# A nanobody against a Halobacteriales thioredoxin

The target is a thioredoxin, a small redox protein, from Halobacteriales archaea. The site considered here combines the region around its cysteine pair with neighbouring loops and helices.

Target sequence: MTTAEELDRPVPLDSQTELDDFLANHDRVLVEFYTDGCGICQSMEPVLSGVARSADVAVATMNPRDDPPLVEEYDVRSVPKLLYFEDGDLVDTREDGFVPADDLLELIGE

Starting nanobody: QVQLVESGGGLVQAGGSLRLSCAASGSIISRSDMGWYRQAPGKQRELVAAIASSGRIYYADSVKGRFTLSRDNAKNTVYLQMNSLKPEDTAVYYCNVNGLDTYWGQGTQVTVSS

This is the structural model for those sequences.
Amino acid sequence: MTTAEELDRPVPLDSQTELDDFLANHDRVLVEFYTDGCGICQSMEPVLSGVARSADVAVATMNPRDDPPLVEEYDVRSVPKLLYFEDGDLVDTREDGFVPADDLLELIGE
Amino acid sequence: QVQLVESGGGLVQAGGSLRLSCAASGSIISRSDMGWYRQAPGKQRELVAAIASSGRIYYADSVKGRFTLSRDNAKNTVYLQMNSLKPEDTAVYYCNVNGLDTYWGQGTQVTVSS
């Protein structure tokens, strides 16, 4: 299922079930919550793509409106929100608007 | 329902200054991230500056040191102070707010003559 091209770029996920599967298949995962029309989220796209290509982390994007309970589960109050997981465990989050590449690499320990 | 109104644009000579405002109606979220974008004719819209709900601020390299972004939560307003303006800054400037819902303003024209 997963190809080198999918590991080169963020993977869109649509539900908690897809997130659970993604976390089960990858040791280090970075998730961005976004919503449609979010300008800062759109500006994050090249940053996330760069990290997906250059770092040993699987990157996913999710619109929590596709699975509304995610909003409460992960305390999503604004977008973008970044969640960093190691071995299925949530390690750290950022809900700080635009996050430049160097800061994002720091979040994931690189 | 949130509405965003940009103001403060206009015509200014190079080296001059303008202050843009983005006023929100309704109960805008003090926890929302806000950003200023600009779009010149024939170009892609680009992020100019952004402020997170935490107060963290980002500036594009092209405007660092010349533009200052601030927020007045009591007035539900974000400001972009633009100093040392250049003709390359000519564009329509848009305000964007990103809570769980995303809002864009209608834009305000900034024209910098040489």

Residues are numbered sequentially along each chain, without an antibody numbering scheme. Every structure and binding outcome here is computed rather than measured. The starting nanobody cannot be placed reliably on the target, and each step applies one or more swaps to the best design so far.

## Binder loops CDR3 and CDR1

Step 1. Is the Asn98Met/Asp101Ser variant worth pursuing for binding?

Prediction: No, it is expected to bind worse. These CDR3 swaps replace an amide with a hydrophobic chain and remove a negative charge. Neither version docks convincingly, and the effects of the swaps cannot be separated. Both are dropped.

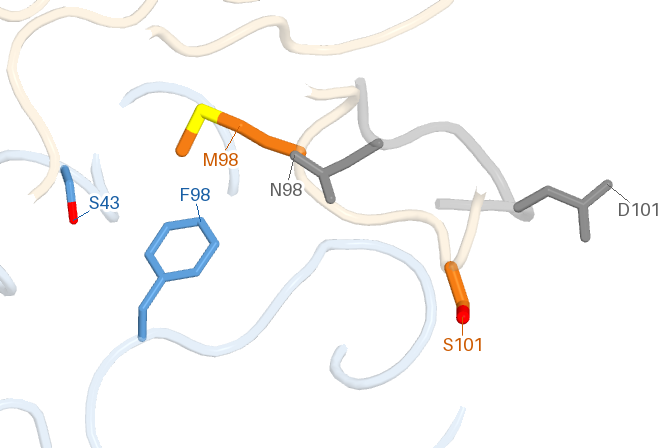
Asn98Met/Asp101Ser near target Ser43 and Phe98, with the old binder laid onto the new pose, old side chains gray, new ones orange and target residues blue. Dashes in these pictures mark polar contacts in a single prediction; the discussion ignores those that don't recur across predictions.

Step 2. Is binding preserved in the Thr102Arg variant?

Prediction: No, it is reduced. A compact CDR3 side chain becomes long and positively charged, but without a dependable pose no contact explains the loss. Thr102 stays.

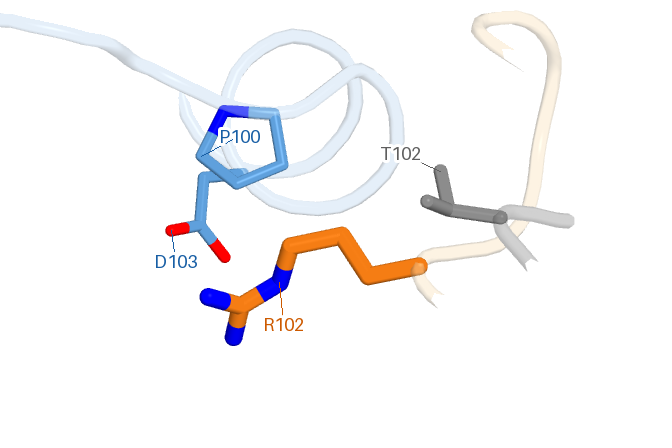
Thr102Arg near target Pro100 and Asp103, with the old binder laid onto the new pose.

Step 3. How would Ser32Glu change the binder's engagement with the target?

Prediction: It leaves engagement about the same. The added negative charge in CDR1 does not settle the binder's placement, and the swap is set aside.

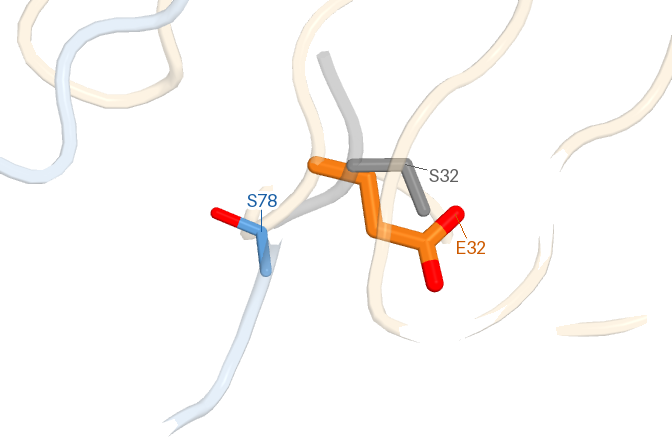
Ser32Glu near target Ser78.

Step 4. Is Asp101Trp worth pursuing for binding?

Prediction: No, modelled binding is worse. Both variants that remove this CDR3 acid have now lost ground, which hints that its charge is useful, although no reliable contacts yet support the idea. Asp101 stays.

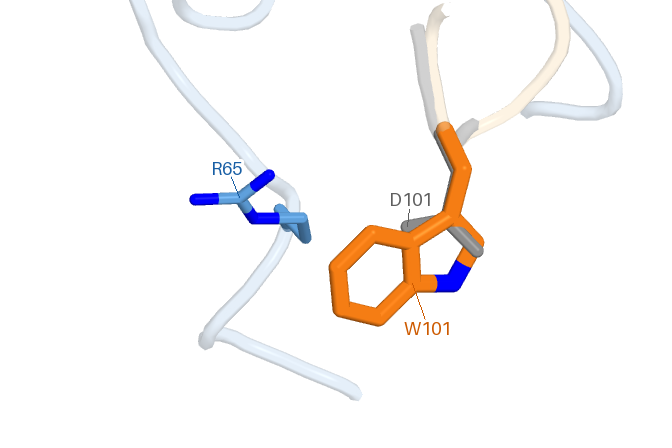
Asp101Trp near target Arg65.

## CDR2 and its neighbouring loops

Step 5. Does the Ser54Thr variant preserve binding?

Prediction: Yes, essentially. Threonine keeps the hydroxyl of this CDR2 residue and adds a methyl group. The pose remains uncertain, and the swap is not adopted.

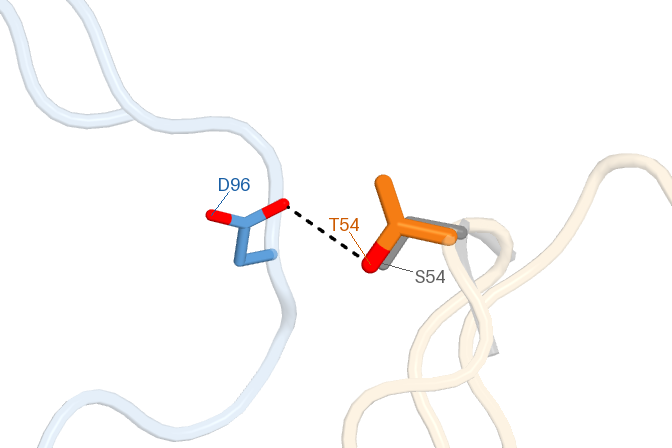
Ser54Thr near target Asp96.

Step 6. How would Asn98Tyr/Gly99Val change engagement?

Prediction: It weakens engagement. Two adjacent CDR3 residues grow, and the backbone loses glycine's flexibility. Either swap could be responsible, and neither design offers trustworthy contacts. Both swaps are discarded.

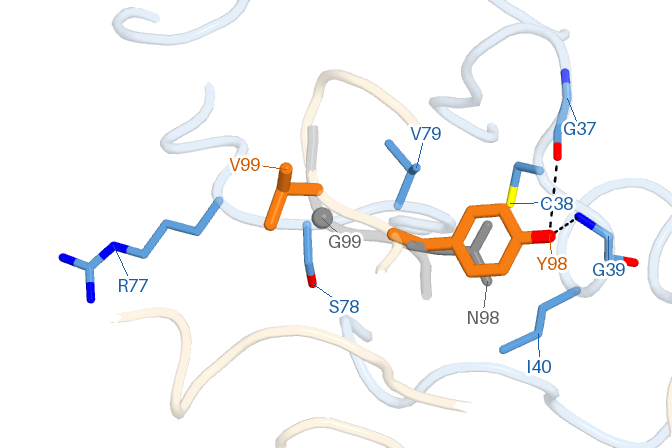
Asn98Tyr/Gly99Val near target residues Gly37 to Ile40 and Arg77 to Val79.

Step 7. Is the Asp33Leu variant worth pursuing?

Prediction: No, it is expected to bind worse. Leucine removes both charge and side-chain hydrogen bonding from this CDR1 position. A polar group may be needed, but the unresolved poses cannot show why. Asp33 is retained.

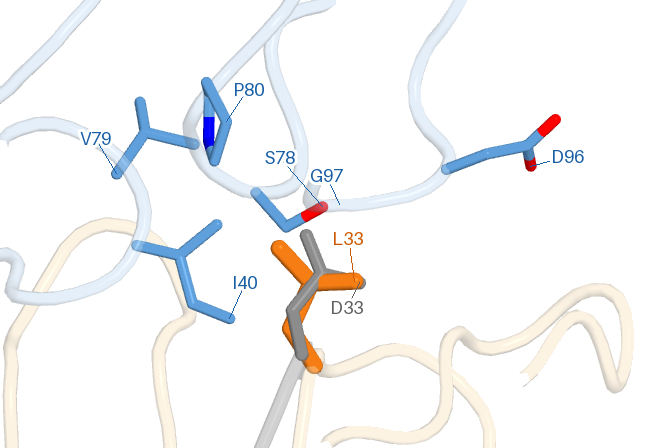
Asp33Leu near target Ile40, Ser78, Val79 and Gly97.

Step 8. Is binding preserved with Tyr58Leu?

Prediction: No, it is reduced. CDR2 loses a broad aromatic ring and its hydroxyl, perhaps leaving less surface for packing, though the placement is again unreliable. Tyr58 stays.

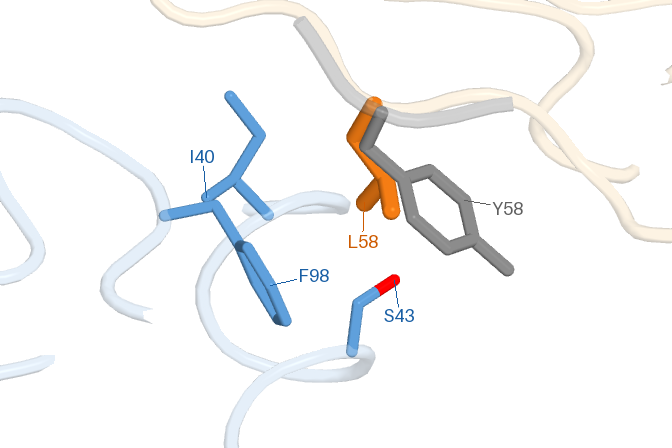
Tyr58Leu near target Ile40, Ser43 and Phe98, with the old binder laid onto the new pose.

Step 9. What does Met34Val do to engagement with the target?

Prediction: It strengthens engagement. The binder now has a credible pose, yet Val34 in CDR1 only grazes target Ile40, so direct contact hardly explains the gain. This position usually points into a nanobody's core, and a shorter, branched residue may help set the loop's shape. Met34Val is carried forward.

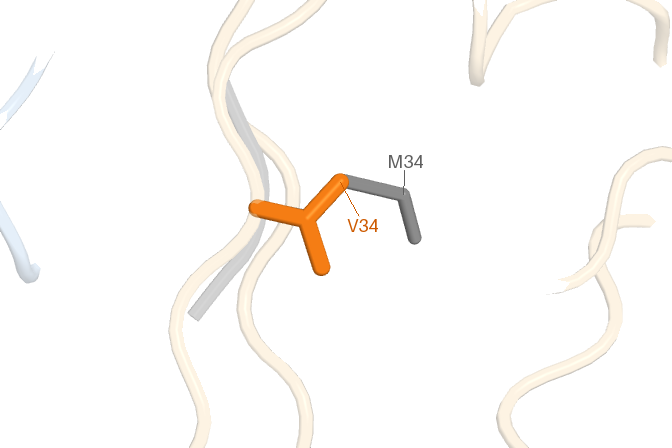
Met34Val, with no target residue close enough to be drawn.

## Around target Cys38, Ile40 and Asp96

Step 10. Is Thr102Phe worth pursuing for binding?

Prediction: No, it is expected to bind far worse. Binder Thr102 hydrogen-bonds to target Thr35 and rests against Gly37 and Cys38. With phenylalanine, the model no longer finds a reliable pose. Arginine also lost ground here, suggesting that the space suits a small residue. Thr102 stays.

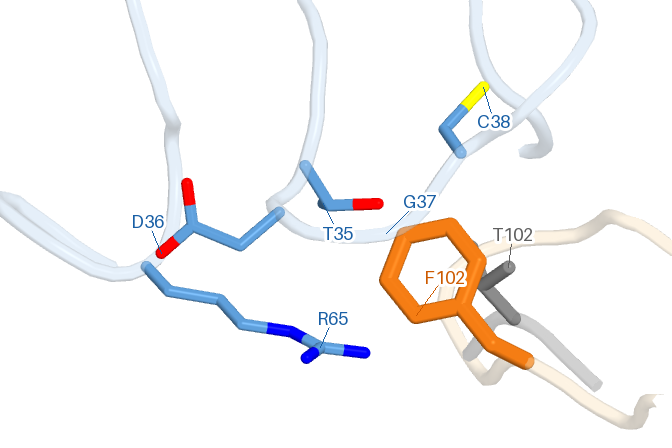
Thr102Phe near target Thr35, Gly37, Cys38 and Arg65.

Step 11. Is binding preserved in the Ala52Val variant?

Prediction: No, it is greatly reduced. Ala52 in CDR2 lies against target Asp96, whereas the valine variant cannot be placed with confidence. The extra methyl groups probably crowd a close approach to this target loop. The swap is dropped.

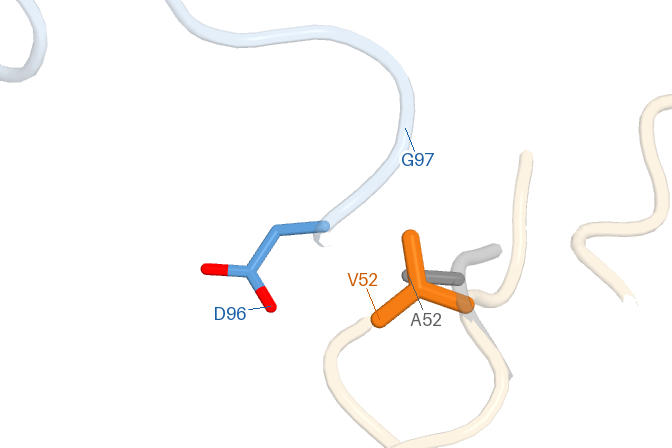
Ala52Val near target Asp96 and Gly97.

Step 12. How would Asn98Leu change engagement?

Prediction: It weakens engagement sharply. Binder Asn98 touches target Cys38 and hydrogen-bonds to the backbone of Gly39. Leucine is similar in size but cannot make that bond, and the pose becomes uncertain. A compact polar residue seems preferred, consistent with the earlier paired swaps that put methionine or tyrosine here. Asn98 is kept.

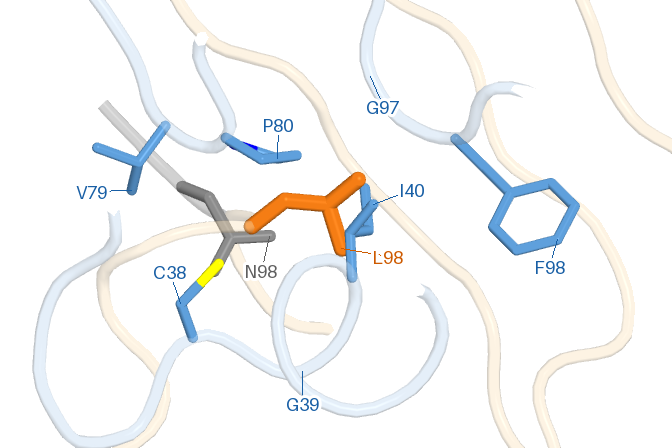
Asn98Leu near target Cys38, Gly39 and Val79, with the variant laid onto the earlier design's pose.

Step 13. Is the Gly35His variant worth pursuing?

Prediction: No, modelled binding is far worse. Gly35, at the end of CDR1, just brushes target Ile40, and with histidine no convincing pose remains. The ring plausibly fills space that the isoleucine needs. Gly35 stays.

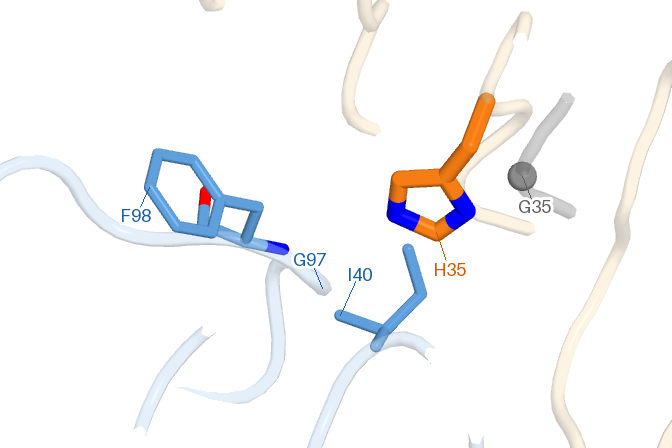
Gly35His near target Ile40, Gly97 and Phe98.

## Target Ser78 to Pro80 and Glu95 to Gly97

Step 14. Is binding preserved in the Asp33Asn/Arg56Asn variant?

Prediction: It is preserved and greatly improved. Like the aspartate, binder Asn33 hydrogen-bonds to target Ser78 and sits against Gly97, but it also bonds to the backbone of Val79. An amide can donate hydrogen bonds, which a charged aspartate cannot.

In CDR2, Arg56 lay against target Asp96 and formed a salt bridge with Asp103. Asn56 trades those contacts for a hydrogen bond to the Asp96 backbone. Binder Thr102 also gains a bond to the backbone of target Asp36. This step alone cannot divide the credit, and both swaps are carried forward.

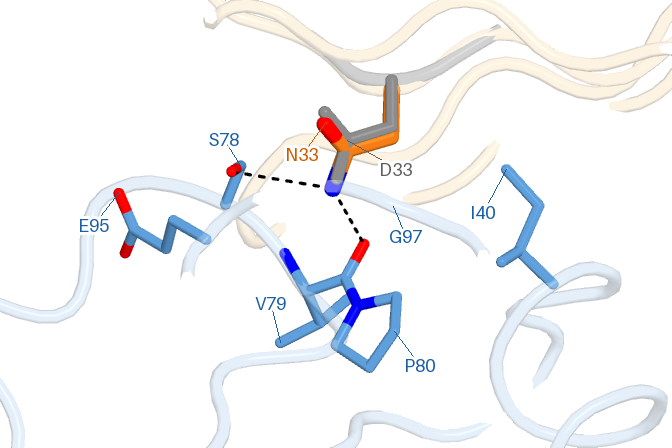
The Asp33Asn swap near target Ser78, Val79, Pro80 and Gly97.

Step 15. How would Ala52Gly change engagement?

Prediction: It strengthens engagement. Alanine pressed against target Asp96, while glycine makes only glancing contact with Glu95, Asp96 and Gly97. The gains appear nearby: binder Asn33 now packs against target Val79 and bonds to the Pro80 backbone, and binder Ser53 bonds to target Ser78. Binder Thr102 loses its bond to Asp36.

Removing the methyl group probably lets CDR1 and CDR2 settle closer, which also fits the loss with valine. Gly52 joins the best design so far.

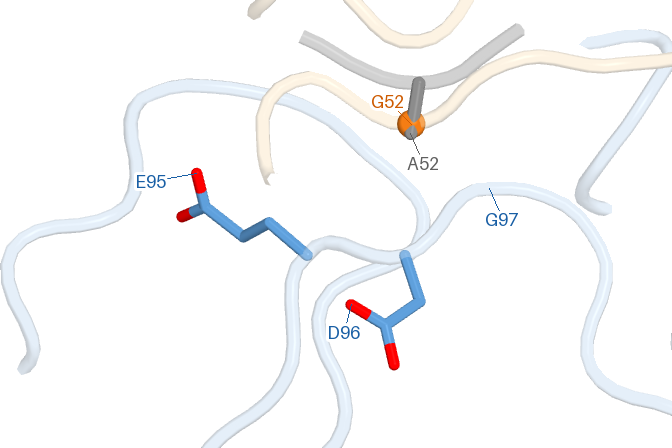
Ala52Gly near target Glu95, Asp96 and Gly97.

Step 16. Is the Asn56Arg variant worth pursuing?

Prediction: Not for binding, which is about unchanged. Arginine still packs against target Asp96 and restores the salt bridge with Asp103, but it gives up the Asp96 backbone bond and approaches the like charge of target Arg94. These effects may cancel. The tie suggests that Asp33Asn supplied most of step 14's gain, although this comparison is made with Gly52 present. Asn56 stays.

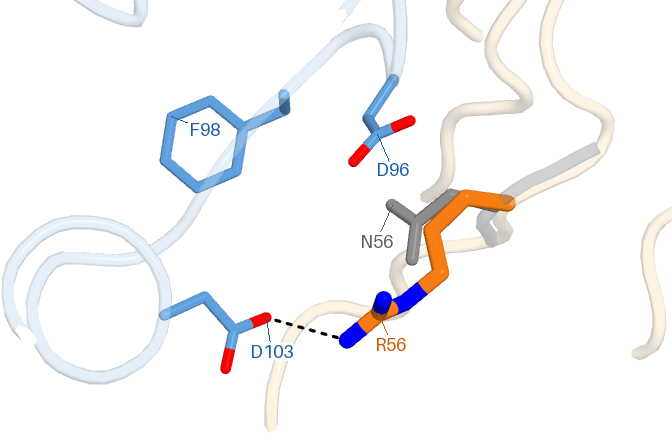
Asn56Arg near target Asp96, Phe98 and Asp103.

## The whole interface

The best design overall carries Asp33Asn/Met34Val/Ala52Gly/Arg56Asn. It is predicted to bind far better than the start, and its modelled interface is confident.

Final nanobody: QVQLVESGGGLVQAGGSLRLSCAASGSIISRSNVGWYRQAPGKQRELVAAIGSSGNIYYADSVKGRFTLSRDNAKNTVYLQMNSLKPEDTAVYYCNVNGLDTYWGQGTQVTVSS

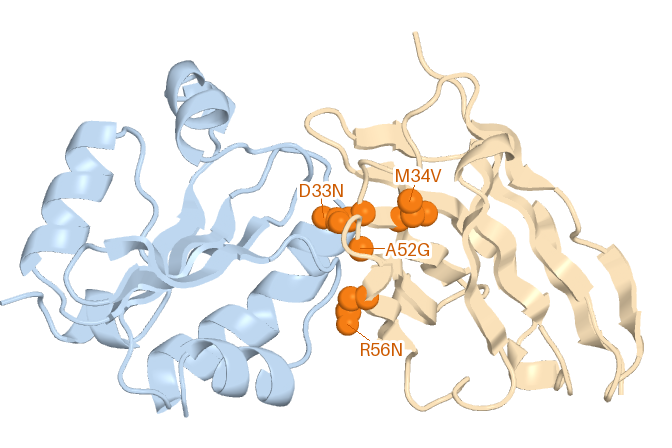
The final complex, with the target pale blue, the binder pale orange and side chains that differ from the start shown as orange spheres.

Around target Gly37 to Ile40, the predictions favor compact polar residues and room for a close approach. Binder Asn98 and Thr102 rest against Cys38, while Tyr37, Asn96 and Trp104, none of them varied, hydrogen-bond to the backbone of this stretch. Binder Gly35 probably leaves space for Ile40.

Along target Ser78 to Pro80, they favor a neutral amide at binder position 33 that can bond to both side chain and backbone. Beside it, valine is preferred to methionine at 34, probably for an indirect reason. In CDR3, Gly99 pairs backbone to backbone with target Val79, Leu100 covers target Val71 and Val76, and Asp101 forms a salt bridge with target Arg65.

At target Glu95 to Gly97, they favor glycine at binder position 52, next to the hydrogen-bonding Ser53 and Ser54. Position 56 accepts either asparagine or arginine. Nearby, binder Leu47 and the aromatic Tyr58 cover target Phe98, with Tyr58 also reaching Pro100.

The predictions disfavor added bulk at binder positions 35, 52 and 102, hydrophobic replacements at 33, 98 and 101, and loss of the ring at 58. The evidence is weaker where neither design compared had a reliable pose.